# Engineering a Minibinder Against a DUF600 Protein

The starting design is an 83-residue, mostly helical minibinder that lays a short strand alongside a strand of its target, a DUF600 domain-containing protein from Gammaproteobacteria.

Target sequence: MILHLQENIIHEVAGILPDRWDKVTINLEIDLVDDEIVISPKNKYFIKDKPYELRLGIDITNSFKELRREMQKNDTQHSAWTICDLEILSDGTFNYQFSYGEAPRLASLREC

Starting binder: VNLDEVVKKYQEKRKKRRKKASSPEAVPILKGIISKILNKKTVDEVVDFVLSHFQFILTENITEEELREEAEMLLEAINEVKQ

Folding the sequences together gives this model.
Amino acid sequence: MILHLQENIIHEVAGILPDRWDKVTINLEIDLVDDEIVISPKNKYFIKDKPYELRLGIDITNSFKELRREMQKNDTQHSAWTICDLEILSDGTFNYQFSYGEAPRLASLREC
Amino acid sequence: VNLDEVVKKYQEKRKKRRKKASSPEAVPILKGIISKILNKKTVDEVVDFVLSHFQFILTENITEEELREEAEMLLEAINEVKQ
């Protein structure tokens, strides 16, 4: 189930990229504040080491929320990650890393 | 522009349309987002900013139509305070 959700996100991201790309980096901060979800994306794709801004759109963002919910359900402490780092290479390989705790961009919003 | 006043107006609109206002603990984050969209003029500009930088959503899964409604409420609240 979780691996299927992870792979679905990879497929969805690949579908919004230009024909030529080498790498995608996704840094996504998500937190639940009471009953509100707050998200801060920071995403890029690369062509020959040159970065371009990548917008995920609402459907892919919802897929990350679904992944987060499923991972929380399966976590022994019912903890939800607040940071996802995803790297995708054009050969189809990918690496997810999840972190817990205070998300820095979201935390900085409270200082406004 | 008085961000507290914008938040209050947005909360009134959200309660009317969705029967639920933002929680008190979400208000600082909401103010931060509002401060970054004060110069946006259209719903499309607000949606583009929110999708690119920050989303603030009552529900965990939101449709594009629901997102546009949120953007509309934010813009209306901002414009009413600017008057």

Binder Gln55 and Ile57 pair through backbone hydrogen bonds with target Ile39 and Ile37. The binder's second helix lies against target Val38, Leu109 and Arg110, while its third meets target Arg55, Gly57 and Ile58.

All structures and effects on binding described here are computed, not measured. Each mutant is compared with the parent sequence, the best design up to that point.

## The helices and the paired strand

Once alanine 26 is changed to isoleucine in the binder's second helix, the predicted interaction with the target stays about the same. Alanine only grazes target Val33 and Glu36, whereas isoleucine rests against Val33 and Val38. Binder Phe56 loses contact with target Glu36, however, which may offset the gain. The parent sequence is retained.

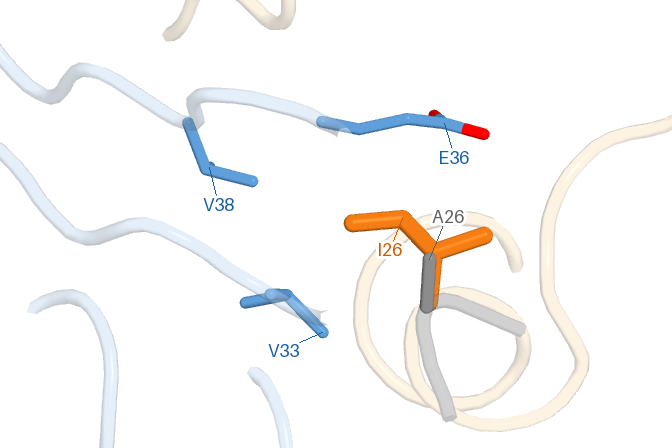
Alanine 26 to isoleucine near target Val33, Glu36 and Val38, with the old side chain gray, the new one orange and target residues blue. Each close-up shows one of several predicted models, with close polar atoms joined by dashes; the text counts only contacts that most of the models share.

Phenylalanine 54 to tyrosine with glutamine 55 to methionine is predicted to be favorable. Binder Met55 keeps the strand pairing and adds side-chain contact with target Ile39, Ile58 and Thr61, a largely nonpolar patch that plausibly suits methionine. Binder Tyr54 stays against target Ser40 and Leu109 but leaves Leu106. Their separate contributions are unknown, and both are carried forward.

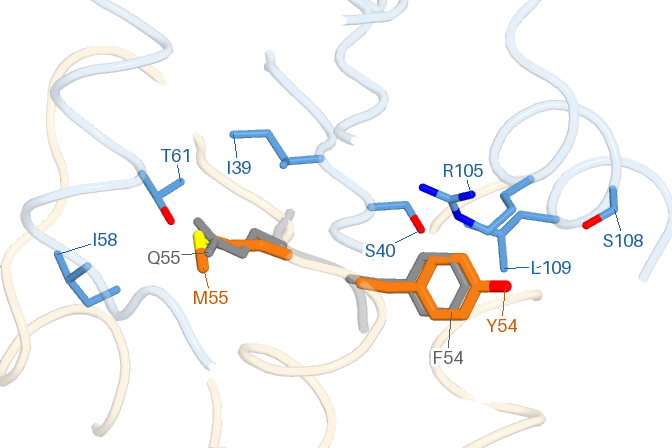
Phenylalanine 54 to tyrosine and glutamine 55 to methionine, near target Ile39, Ser40, Ile58 and Leu109.

Changing alanine 26 to isoleucine, isoleucine 29 to valine and valine 50 to phenylalanine is expected to raise affinity. Binder Ile26 settles against target Val33 and Glu36, while the shorter Val29 keeps target Val38 and Arg110 but releases Val33 and Leu109. Binder position 50 makes no lasting target contact before or after. Redistributing bulk may seat the second helix better, and all three substitutions enter the parent sequence.

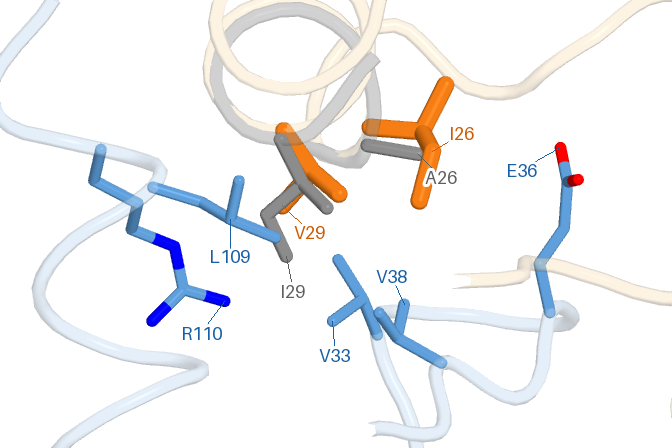
Isoleucine 29 to valine and alanine 26 to isoleucine, near target Val33, Glu36, Val38 and Arg110.

Once serine 52 becomes asparagine in the third helix, the modelled interaction remains about that of the parent sequence. The longer amide turns a glancing contact with target Arg55 into a hydrogen bond, but binder Ile57 and Thr59 lose packing contacts. These effects may cancel, and Ser52 stays.

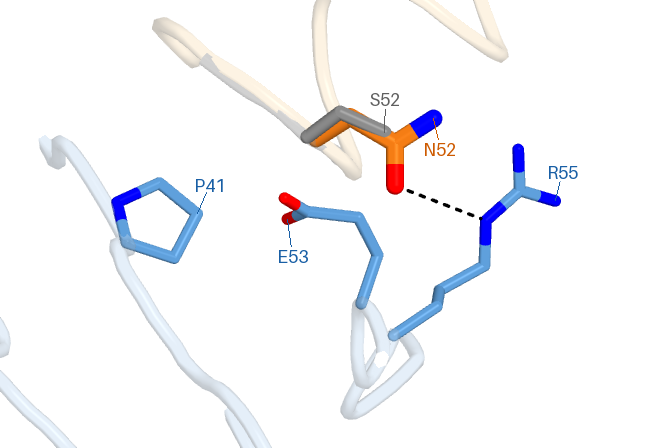
Serine 52 to asparagine, near target Pro41, Glu53 and Arg55.

Lysine 40 to leucine, leucine 51 to phenylalanine and isoleucine 57 to glutamine together are computed to be favorable. The ring of binder Phe51 reaches target Ile58 as well as Arg55 and Gly57. Binder Gln57 preserves the strand pairing and trades side-chain contact with target Ile37 for a hydrogen bond to target Lys65, which isoleucine's side chain cannot make. Binder position 40 remains outside the interface. All three are kept.

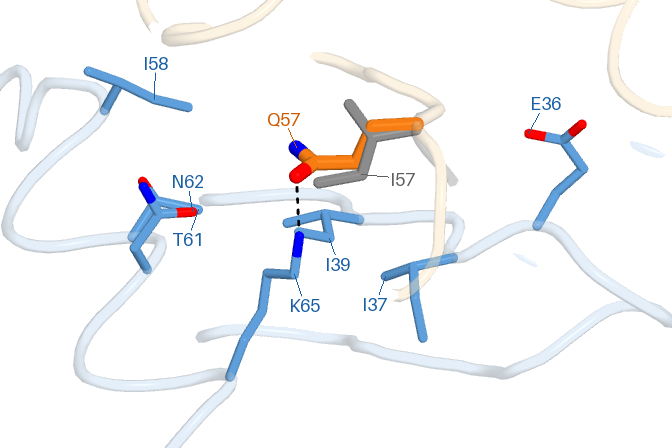
Isoleucine 57 to glutamine, near target Ile37, Ile39 and Lys65.

Reverting isoleucine 26 to alanine, valine 29 to isoleucine and phenylalanine 51 to leucine is expected to lower affinity sharply. Binder Ala26 scarcely reaches target Val33 and Glu36, Leu51 gives up target Arg55, and binder Arg14 loses its salt bridge to target Glu36. Binder Ile29 touches more of the target than valine does, apparently without compensating. The parent sequence stands.

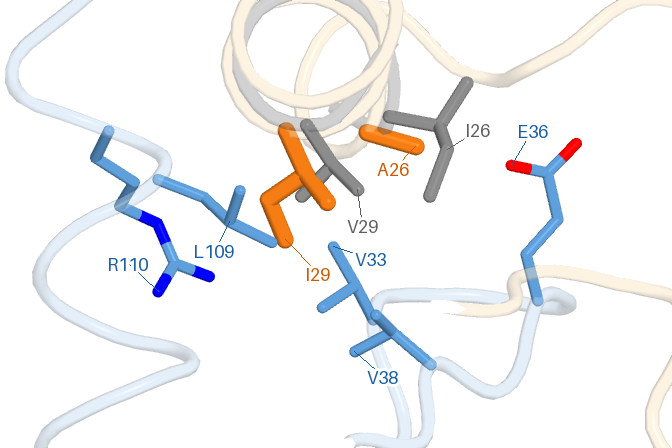
Valine 29 to isoleucine and isoleucine 26 to alanine, near target Val33, Glu36, Val38 and Leu109.

## The loops and their neighboring helices

Once serine 22 is changed to histidine, phenylalanine 51 to threonine and threonine 59 to isoleucine, the predicted interaction is severely undermined. In the binder's loops, His22 gains a hydrogen bond to target Glu36, and Ile59 exchanges target Ile37 for Leu32. The small Thr51, however, reaches only target Gly57, and binder Arg14 again loses its salt bridge. The losses appear to dominate, and the mutant is set aside.

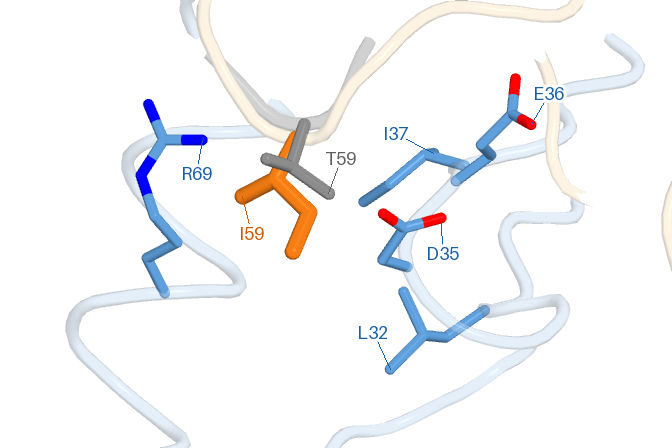
Threonine 59 to isoleucine, near target Leu32, Asp35 and Ile37.

Leucine 58 to tryptophan with threonine 59 to aspartate is predicted to be strongly unfavorable. This binder loop loses the backbone hydrogen bond from position 58 to target Lys65 and threonine's contacts with target Asp35 and Ile37. Salt bridges to target Asp35 and Glu36 also disappear. A bulky ring and a negative charge beside this acidic stretch may displace the binder. Neither is kept.

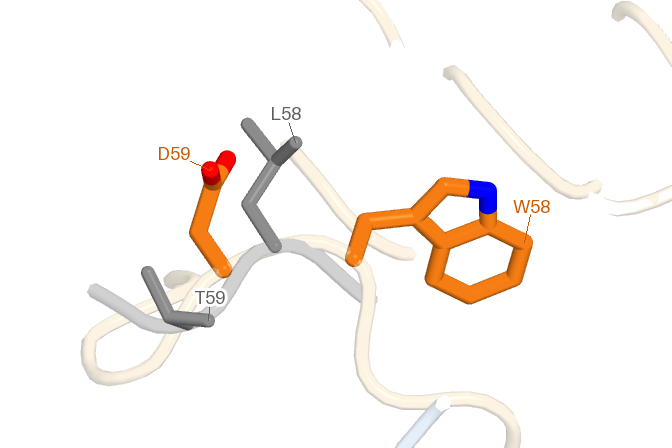
Threonine 59 to aspartate and leucine 58 to tryptophan, with the old binder superimposed on the new pose.

Changing isoleucine 26 to phenylalanine and isoleucine 33 to tryptophan is expected to lower affinity greatly. Binder Phe26 adds contact with target Val38, but Trp33 only brushes target Leu109, against which isoleucine sits closely. Binder Tyr54 also loses the hydrogen bond it makes in the parent sequence to the backbone of target Arg105. The rings may be too large for this face of the second helix, and both are dropped.

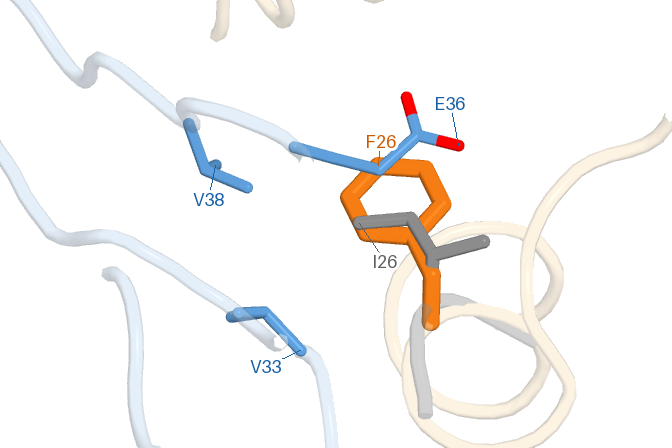
Isoleucine 26 to phenylalanine, near target Val33, Glu36 and Val38.

Once isoleucine 33 is changed to tryptophan, tyrosine 54 to phenylalanine and isoleucine 62 to glutamate, the modelled interaction is weakened. Binder Trp33 here maintains contact with target Leu109. Binder Phe54 keeps the ring's packing but, lacking a hydroxyl, loses the bond to target Arg105, while charged Glu62 gives up nonpolar contact with target Ile58. Either loss could contribute, and the parent sequence is unchanged.

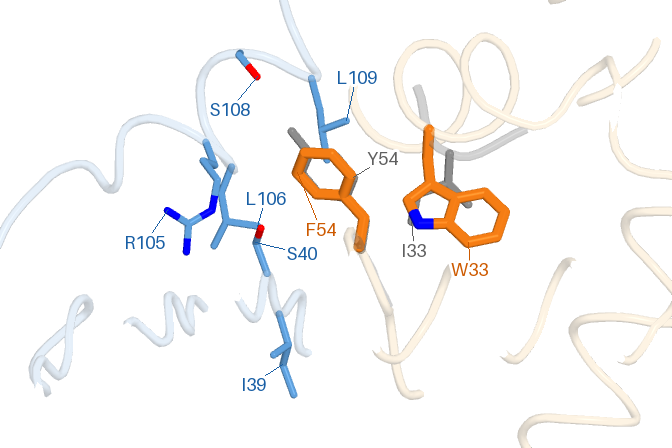
Tyrosine 54 to phenylalanine and isoleucine 33 to tryptophan, near target Ser40, Arg105, Leu106 and Leu109.

Leucine 58 to proline is computed to be favorable. Both residues make a backbone hydrogen bond to target Lys65, so the contacts do not explain the gain. Proline restricts backbone rotation and may hold the loop after the binder's strand in a suitable shape. Pro58 joins the parent sequence.

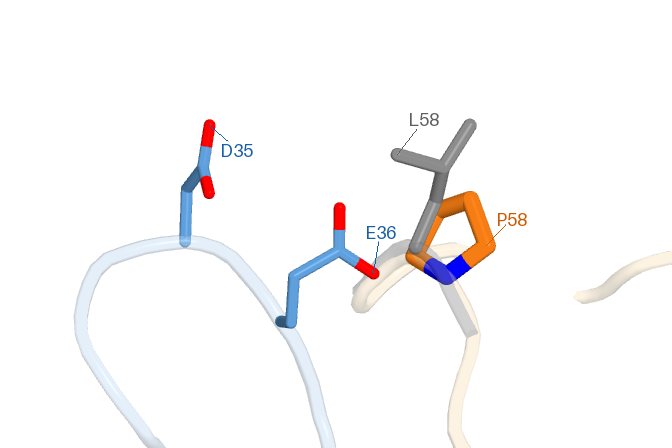
Leucine 58 to proline, near target Asp35 and Glu36.

Changing glutamate 25 to alanine, valine 29 to isoleucine and proline 58 to leucine is expected to lower affinity substantially. Binder Ala25 removes a like charge beside target Asp34 but sacrifices close contact there, and Ile29 adds target Leu109 and Arg110. With Leu58, the binder loop loses hydrogen bonds to target Lys65, Glu66 and Arg69, consistent with proline organizing it, though the other substitutions may also matter. None is adopted.

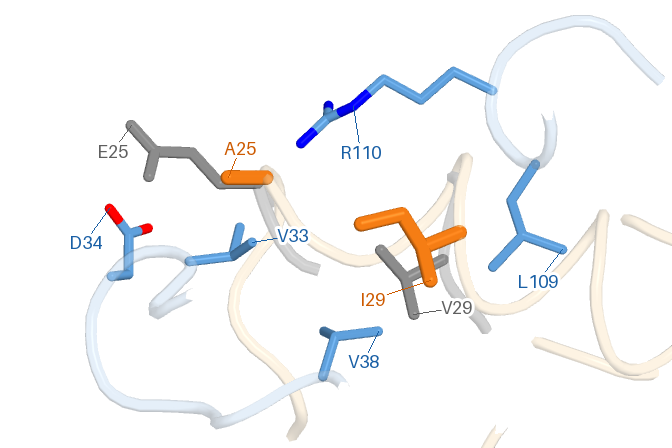
Valine 29 to isoleucine and glutamate 25 to alanine, near target Asp34, Val38, Leu109 and Arg110.

## The strand and its flanking surfaces

Once asparagine 2 is changed to aspartate, tyrosine 10 to leucine and methionine 55 to glutamine, the predicted interaction is greatly weakened. Binder Gln55 keeps the strand pairing but loses the packing that methionine now makes with target Ile39 and Pro41. Binder positions 2 and 10 lie outside the interface, although they could affect the fold. The parent sequence is retained.

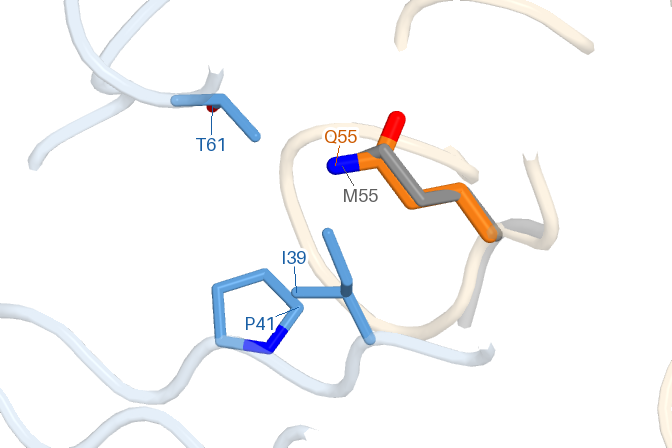
Methionine 55 to glutamine, near target Ile39, Pro41 and Thr61.

Tyrosine 54 to histidine, methionine 55 to glutamine and glutamine 57 to alanine together are predicted to be unfavorable. Binder His54 hydrogen-bonds to target Ser40 but leaves Arg105 and Leu106. Binder Gln55 loses target Pro41, and Ala57 cannot reach target Lys65. The backbone pairing survives, suggesting that the side chains matter in their own right. This mutant is also discarded.

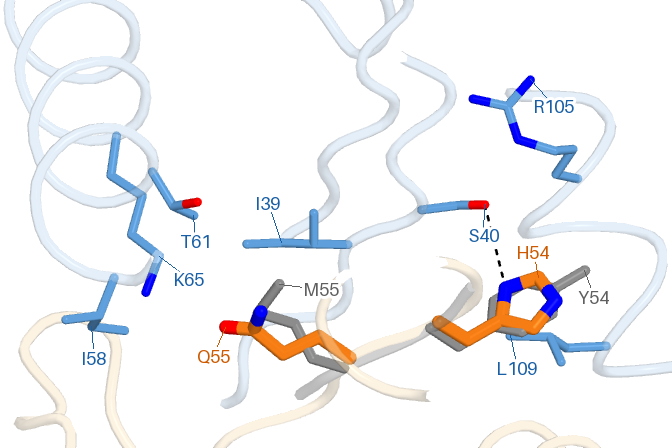
Tyrosine 54 to histidine and methionine 55 to glutamine, near target Ile39, Ser40, Arg105 and Leu109.

Phenylalanine 51 to leucine in the binder is expected to lower affinity. Leucine retains target Gly57 but loses Arg55 and Ile58. This single substitution isolates the value of the ring, whose broad face probably spans the flat surface around the glycine. Phe51 stays.

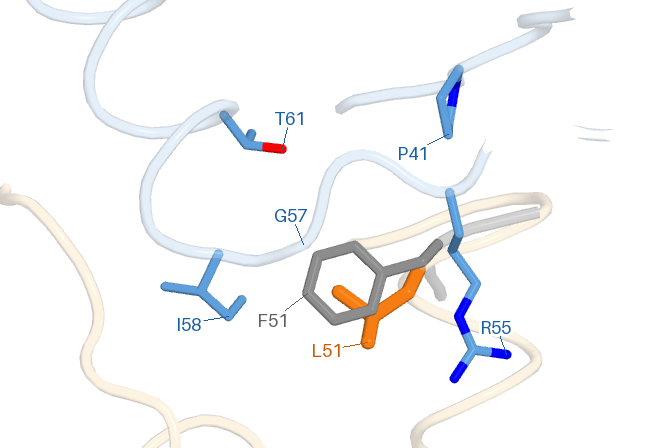
Phenylalanine 51 to leucine, near target Arg55, Gly57 and Ile58.

Once arginine 14 is changed to histidine, isoleucine 26 to tyrosine and lysine 36 to glutamate, the computed interaction is undermined. Binder Tyr26 keeps target Val33 and hydrogen-bonds to target Glu36, but His14 loses the salt bridge to that glutamate. The binder's own position 36 no longer touches target Leu109. Removing positive charge near an acidic surface may be costly, and the parent sequence stands.

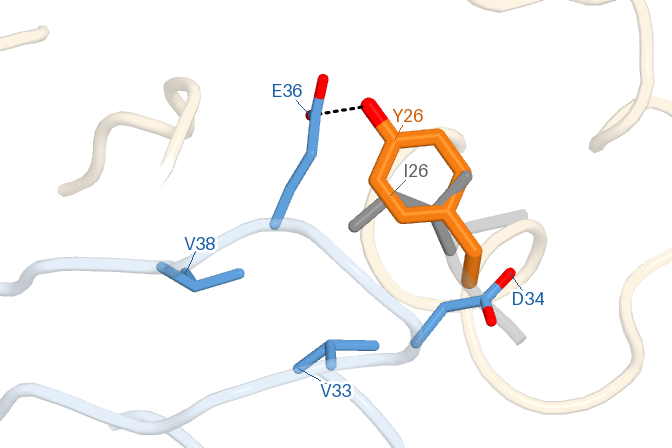
Isoleucine 26 to tyrosine, near target Val33, Asp34, Glu36 and Val38.

## The whole interface

The best design is the parent sequence carrying Ile26, Val29, Leu40, Phe50, Phe51, Tyr54, Met55, Gln57 and Pro58. Its interface is modelled with confidence, and its predicted binding is far better than that of the starting design.

Final binder: VNLDEVVKKYQEKRKKRRKKASSPEIVPVLKGIISKILNLKTVDEVVDFFFSHYMFQPTENITEEELREEAEMLLEAINEVKQ

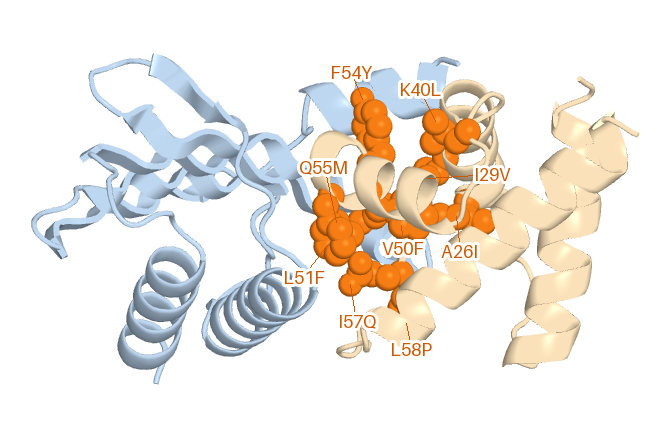
The final complex, with the target pale blue, the binder pale orange and side chains that differ from the start as orange spheres.

The predictions favor a binder strand paired with target Ile37 and Ile39, flanked by phenylalanine at binder position 51 and proline at 58, both supported by single substitutions. Combined substitutions suggest tyrosine at 54 to bond with target Arg105, flexible nonpolar methionine at 55, and glutamine at 57 to reach target Lys65. They also lean toward modest aliphatic side chains at binder positions 26, 29, 33 and 62, with valine at 29, and toward arginine at 14 opposite target Glu36.

The predictions disfavor smaller side chains at binder position 51 and, in the combinations tried, large rings at 26, 33 or 58 and acidic residues at 36, 59 or 62. An added hydrogen bond is no assurance of better predicted binding when packing or a salt bridge is lost elsewhere.